The target is protein ApaG from Erwinia tasmaniensis.

Target sequence: MNDTPRVCVQVQSAYIESQSAPEEERYVFAYAVTIRNVGRIAVQLIGRYWLITNGNGRETEVQGEGVVGEQPHIEPGGEYQYTSGAVLETPIGTMQGHYQMIDADSENFRVEIPVFRLAIATHIH

Starting minibinder sequence: QSLREIIQQFLQELQEAAKRDPKAGRKKLREQVSYLFKEYGPDNPEVKQFIELAVEIMFPYLFQ

Folding the sequences together gives this model.
């Protein structure tokens, strides 16, 4: 039972042209994350880790408590959505990572965030 | 109420919330995106346009 996925993560990203300045090698992206509890036990998101890779291969790590200033509880069948931003020095890159979770039985676990692309072209879905 | 009218109202509400308090702005944006994703889907071009405009309003407060 515990090796069955309890939490699913989906991400949609968008390039933010108005906040970007390619001539200054600044490319701003938004990413909207939807986190669904598909298990039977409530969970709480307590931490995040991101690995951000630019188009030139440079990596940046981000970690911290919660997301967007919150450590949300997500009931079985429920979801939590948030939107945040990333700044790249190249017009394409990737993000991946994990959330640190704790369930209502006080068990810690990680939820992997599958790699997704950040790119100027809207052809990448 | 058309999606365009909803988006215009959402952007105005977001701007007002963000002026008062960055936390209020983030909470408002979360509610607005959740609604638009459920009602219209995340791939809807007008919903994507909303996200672009909303991030412009929230730019100082939207980082990983």

All structures and binding effects described here are computed, not measured.

The first mutant modeled carries V33L and E52I, and it appears to enhance predicted binding. The starting design has no reliable placement on the target. Now Leu33, in binder helix 2, rests against target Gln81, and Ile52, in helix 3, meets target Ala14 and Ile16. Isoleucine plausibly suits that nonpolar pair better than a charged glutamate, and leucine reaches farther than valine, but neither edit can be credited alone. This mutant becomes the current lead.

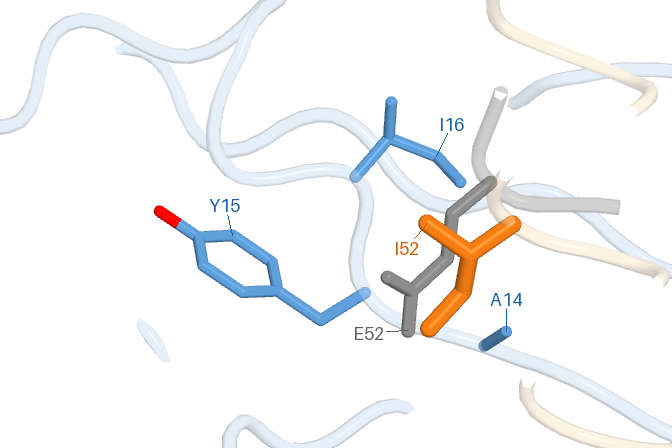
E52I beside target Ala14, Tyr15 and Ile16, with the old side chain gray, the new one orange and target residues blue. Only one of the repeated predictions is pictured each time, with dashes for its possible hydrogen bonds; the discussion ignores those that don't recur across predictions.

For I52T with V55K, the computed binding call is much weaker than the current lead. Both positions lie in binder helix 3, where Ile52 covers target Ala14 and Ile16, and Val55 covers target Ile16 and Ala30. The mutant has no dependable bound arrangement. Bringing a hydroxyl and a charge onto this hydrophobic patch is probably costly, though their separate effects are unknown. Both edits are dropped.

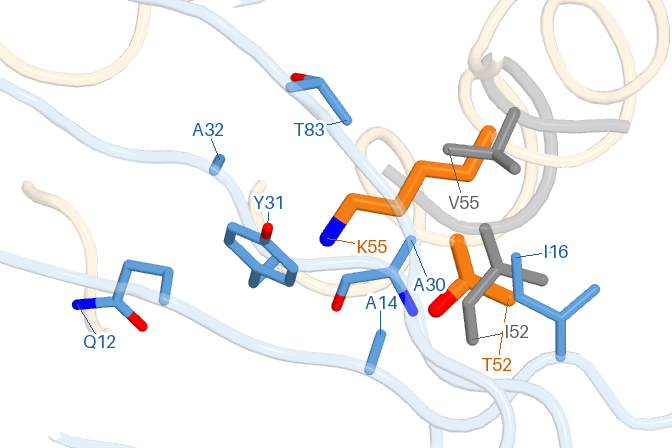
V55K and I52T, with target residues including Ala14, Ile16 and Ala30.

Predicted binding strength for the L29V mutant seems far lower than for the current lead. Leu29, in binder helix 2, only grazes target Gln81 and Thr83, yet with valine the binder can no longer be placed with confidence. Such light contacts do not explain the loss; valine's weaker preference for helices may contribute. Leu29 stays.

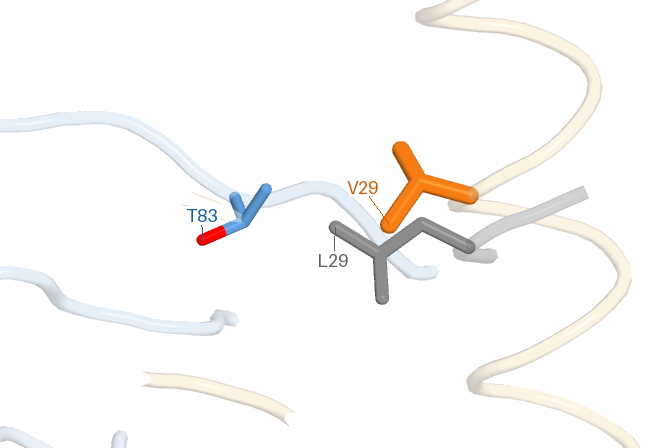
L29V next to target Thr83.

I51F appears to improve modeled binding greatly. Ile51, in binder helix 3, only brushes target Gln12 and Ala14, whereas Phe51 lies across target Ser13, Ala14, Ala30, Tyr31, Ala32 and Thr83. Binder Arg30 also gains a hydrogen bond to the backbone of target Gln81. The small alanines on these strands likely leave a shallow nonpolar floor that a flat ring covers well. The edit joins the current lead.

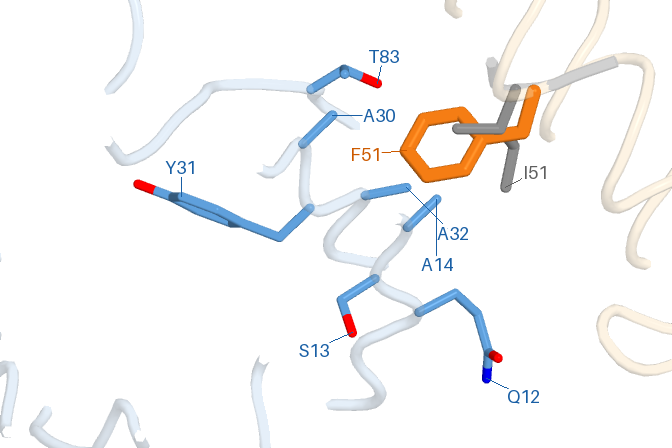
I51F among target residues including Ala14, Ala30, Ala32 and Thr83.

With L33F and E56V assessed together, the binder is predicted to underperform the current lead by a wide margin. Before the edits, binder Leu33 leans on target Gln81, and Glu56, in binder helix 3, hydrogen-bonds to target Ser18. Afterward, no convincing complex emerges. The ring may be too bulky, and valine cannot make the side-chain hydrogen bond, so either or both could be responsible. Neither is kept.

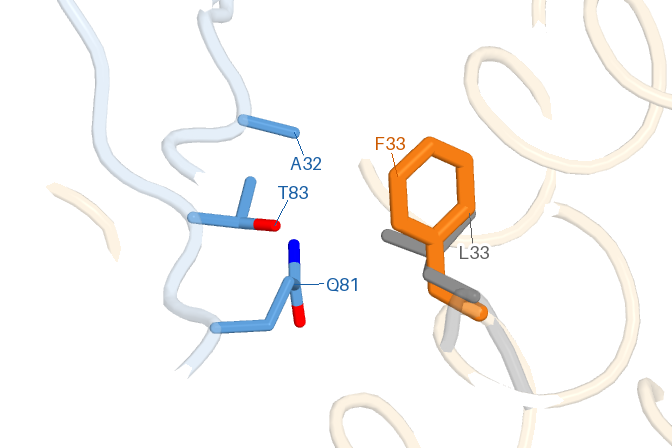
L33F near target Ala32, Gln81 and Thr83.

The edit modeled in this case is Q64T, and it appears to leave predicted binding about the same. This residue ends the binder's C-terminal loop, and neither glutamine nor threonine keeps a lasting contact with the target. Exchanging polar side chains here probably changes little at the interface. The current lead retains Gln64.

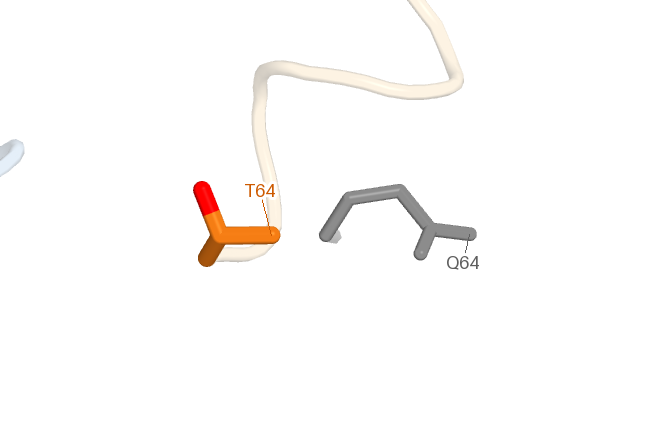
Q64T, with the old binder laid onto the new pose and no target residue close enough to draw.

For V55H, the computed call is binding much weakened relative to the current lead. Binder Val55 touches target Ile16 and Ala30; histidine keeps the alanine but trades Ile16 for target Thr83. Elsewhere, binder Phe37 gains target Gln81, and binder Glu56 settles against target Ile16 and Ser18. However, binder Leu33 and Phe51 lose target Gln81 and Thr83, respectively, and binder Ser34 loses its hydrogen bond to target Glu79. The larger, more polar ring seems to disturb how both helices sit. Val55 stays.

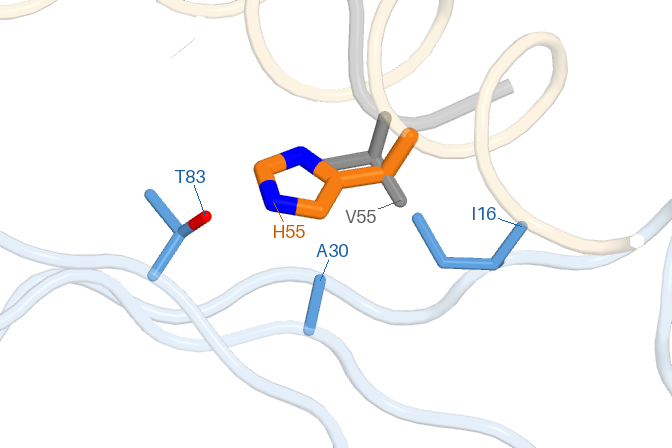
V55H with target Ile16, Ala30 and Thr83.

Expected binding strength for the R30A mutant is higher than for the current lead. Arg30, in binder helix 2, forms a salt bridge with target Glu70, hydrogen-bonds to target Tyr80 and the Gln81 backbone, and presses against both of those residues. Alanine keeps only the packing against Gln81, while binder Phe37 gains contact with that same glutamine. Arginine's polar bonds may not repay the cost of immobilizing and desolvating it, and a small residue may let the helix sit more snugly. R30A is carried forward.

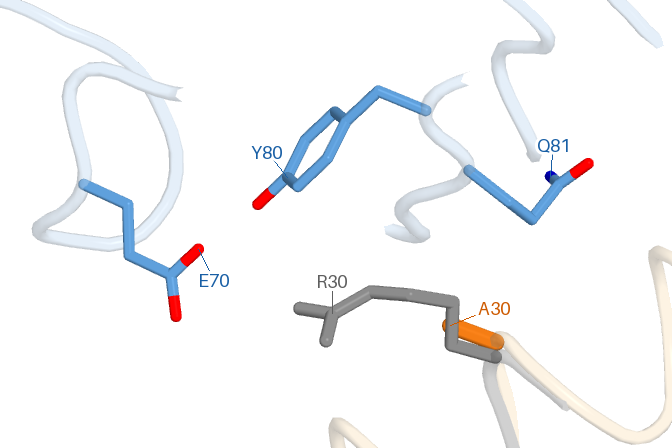
R30A beside target Glu70, Tyr80 and Gln81.

A30L appears to impair predicted binding severely. Binder Ala30 sits against target Gln81, and with leucine there is no trustworthy placement of the binder. Size alone is an incomplete explanation, since the longer arginine is accommodated. Leucine's branched, nonpolar end may fit poorly where a flexible polar chain can find partners. The current lead keeps alanine.

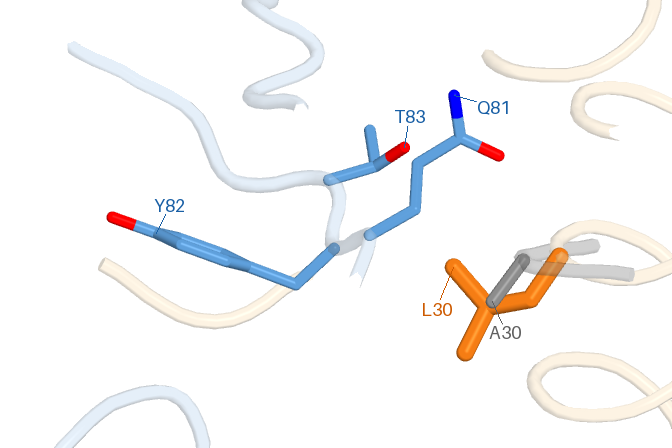
A30L near target Gln81, Tyr82 and Thr83.

Assessed with L33G, the binder falls far short of the current lead in computed binding. Binder Leu33 packs against target Gln81, which glycine hardly reaches. Removing the side chain probably leaves a gap, and glycine's flexibility may also loosen helix 2. The edit is discarded.

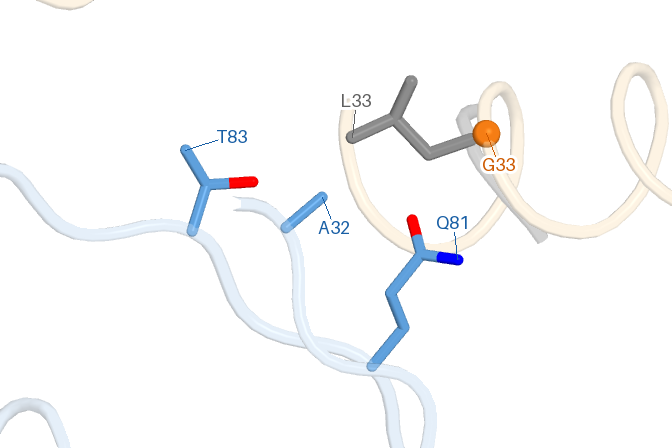
L33G with target Ala32, Gln81 and Thr83.

What is modeled next is F51W, and it is predicted to impair binding greatly. Tryptophan retains all the target partners of binder Phe51, adds target Gln12 and hydrogen-bonds to target Thr83, while binder Phe37 loses target Gln81. The contacts alone hardly explain so large a drop. One possibility is that the bigger ring overfills the site and props helix 2 away. Phe51 is retained.

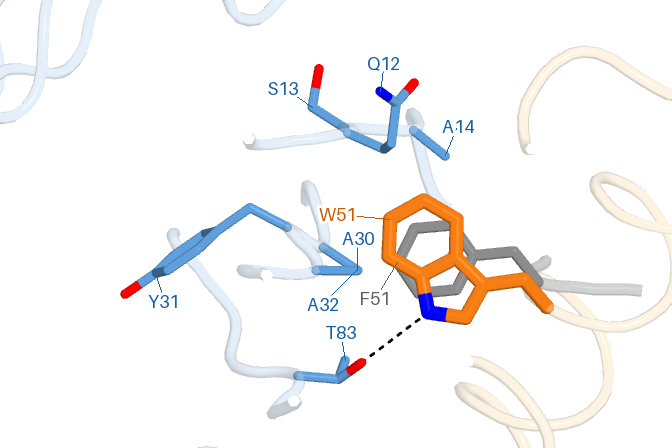
F51W among target residues including Gln12, Ala14, Ala32 and Thr83.

For F59P, the predicted binding call is weaker than the current lead. Phe59, late in binder helix 3, contacts target Gln19 and Val28, while proline reaches only Gln19. Losing hydrophobic cover over the valine is a likely cost, and proline, which lacks a backbone amide hydrogen, may also distort the helix. The edit is not adopted.

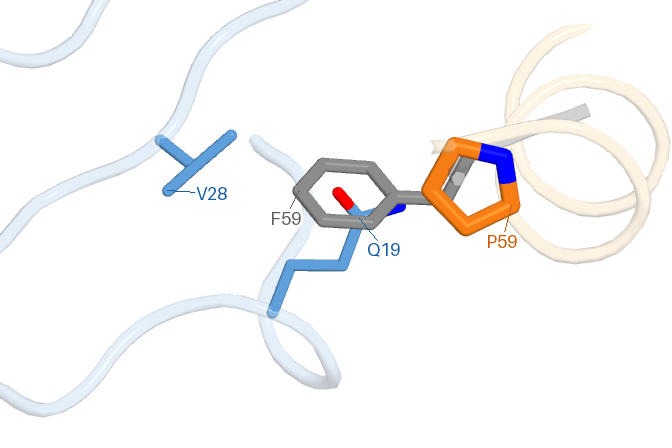
F59P next to target Gln19 and Val28.

Modeled binding strength for the F37E mutant seems far below that of the current lead. Phe37, in binder helix 2, spans target Gln12, Ala32 and Gln81. Glutamate replaces that packing with a hydrogen bond to Gln81. Although glutamines have polar tips, their methylene groups and the nearby alanine offer a surface that probably suits a ring better than a carboxylate. Phe37 stays.

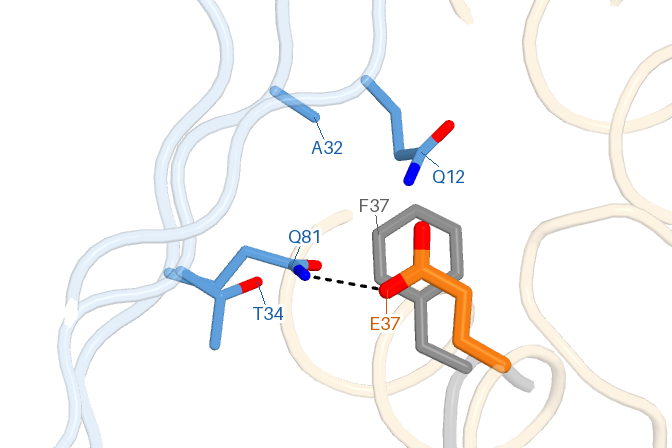
F37E with target Gln12, Ala32, Thr34 and Gln81.

D43L appears to have essentially no effect on computed binding. In the loop between binder helices 2 and 3, aspartate and leucine alike only skim target Gln12. The position seems too peripheral for the swap from charged to hydrophobic to matter. The current lead keeps Asp43.

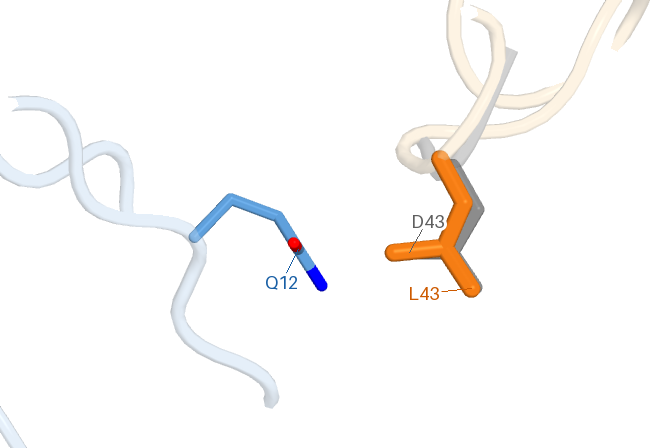
D43L beside target Gln12.

On assessment of F37T, the binder is expected to underperform the current lead substantially. The ring's packing against target Gln12, Ala32 and Gln81 gives way to a hydrogen bond from threonine to Gln12, and binder Lys38 gains a salt bridge with target Glu79. These polar links, which compete with water, apparently cannot replace the surface that phenylalanine buries. The edit is set aside.

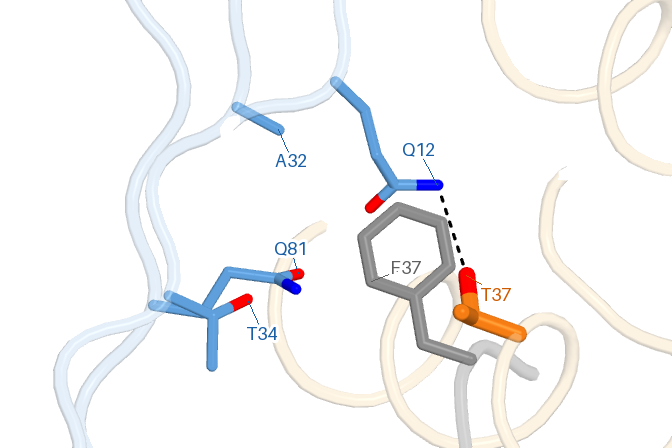
F37T near target Gln12, Ala32, Thr34 and Gln81.

The mutant modeled here is F37S, and it appears to weaken predicted binding sharply. Like threonine, serine hydrogen-bonds to target Gln12, the ring's packing disappears, and binder Lys38 pairs with target Glu79. Serine is unbranched and uncharged, so the shared problem at binder position 37 is more likely the missing large hydrophobic group than branching or charge. The current lead is unchanged.

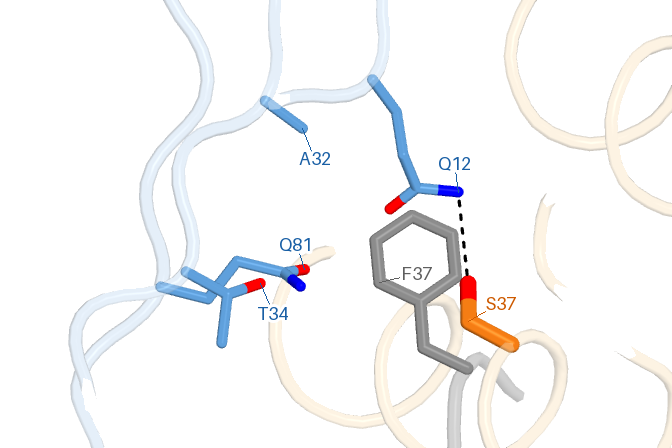
F37S alongside target Gln12, Ala32, Thr34 and Gln81.

For A30Q with E56D, the computed call is weakened binding relative to the current lead. Binder Gln30 keeps alanine's contact with target Gln81 and adds a hydrogen bond to its backbone. Binder Asp56 preserves the bond to target Ser18 and adds one to target Gln19. Meanwhile, binder Phe37 loses target Gln81, a contact also absent with Arg30. A longer residue at binder position 30 may interfere with that packing, but the two edits are not separated. Neither is carried forward.

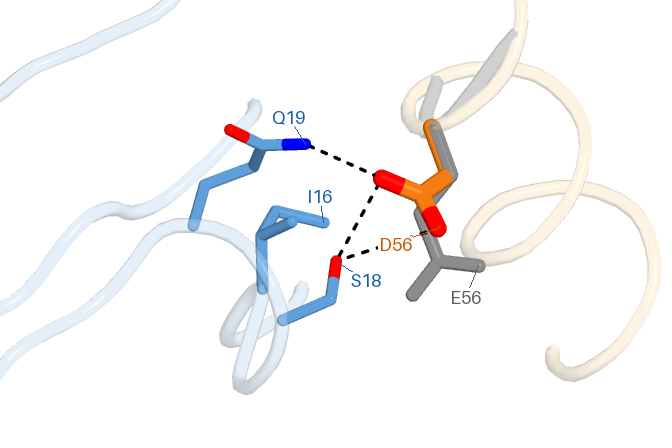
E56D with target Ile16, Ser18 and Gln19.

Predicted binding strength for the mutant combining F51L and F63G seems lower than for the current lead. Binder Leu51 retains only target Ala14 and Ala32 from the ring's broad footprint. Phe63, in the binder's terminal loop, lies against target Val28, Gly85, Ala86 and Val87, whereas glycine makes no persistent contact. Binder Glu56 gains packing against target Ser18, apparently too little to compensate. Both edits remove hydrophobic contact, so the loss cannot be assigned to just one, and both are dropped.

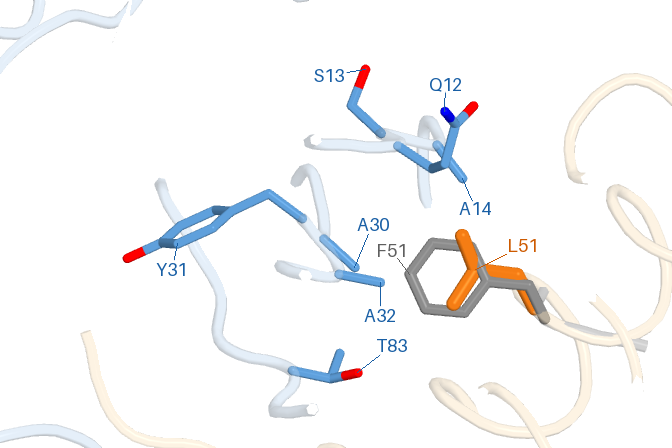
F51L among target residues including Ala14, Ala30, Ala32 and Thr83.

The best design overall carries R30A, V33L, I51F and E52I. It has a confidently modeled interface and is predicted to bind far better than the start.

Final sequence: QSLREIIQQFLQELQEAAKRDPKAGRKKLAEQLSYLFKEYGPDNPEVKQFFILAVEIMFPYLFQ

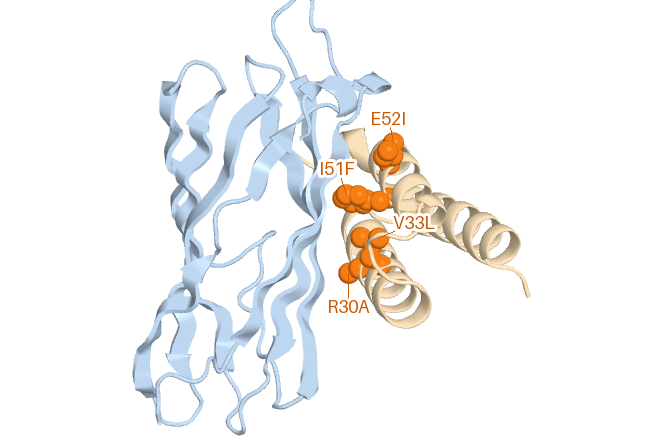
The whole final complex, with the target pale blue, the binder pale orange and side chains that differ from the start as orange spheres.

The predictions favor a binder that covers ApaG's strands with closely fitted hydrophobic side chains from two helices. On binder helix 3, the clearest preference is phenylalanine at position 51, over target Ala14, Ala30 and Ala32; isoleucine covers too little, and tryptophan appears too large. Compact nonpolar residues, Ile52 and Val55, suit the patch around target Ile16. Binder Phe59 and Phe63 extend the cover to target Val28, and binder Leu62 meets target Thr83 and Ser84. Support for Ile52 and Phe63 comes only from paired edits, and Leu62 is untested.

On binder helix 2, the predictions favor leucine at position 29, beside target Thr83, and a group around target Gln81: alanine at 30, leucine at 33 and phenylalanine at 37. Binder Pro42 touches target Gln12, and binder Ser34 and Glu56 hydrogen-bond to target Glu79 and Ser18, respectively, though their individual worth is unknown. Binder loop positions 43 and 64 tolerate the edits tried.

The changes to avoid in the binder are polar replacements at 37 or 55, valine at 29, leucine at 30, and glycine or proline in place of helical contact residues. Extra hydrogen bonds and salt bridges do not improve predicted binding here when they come at the expense of well-fitted packing.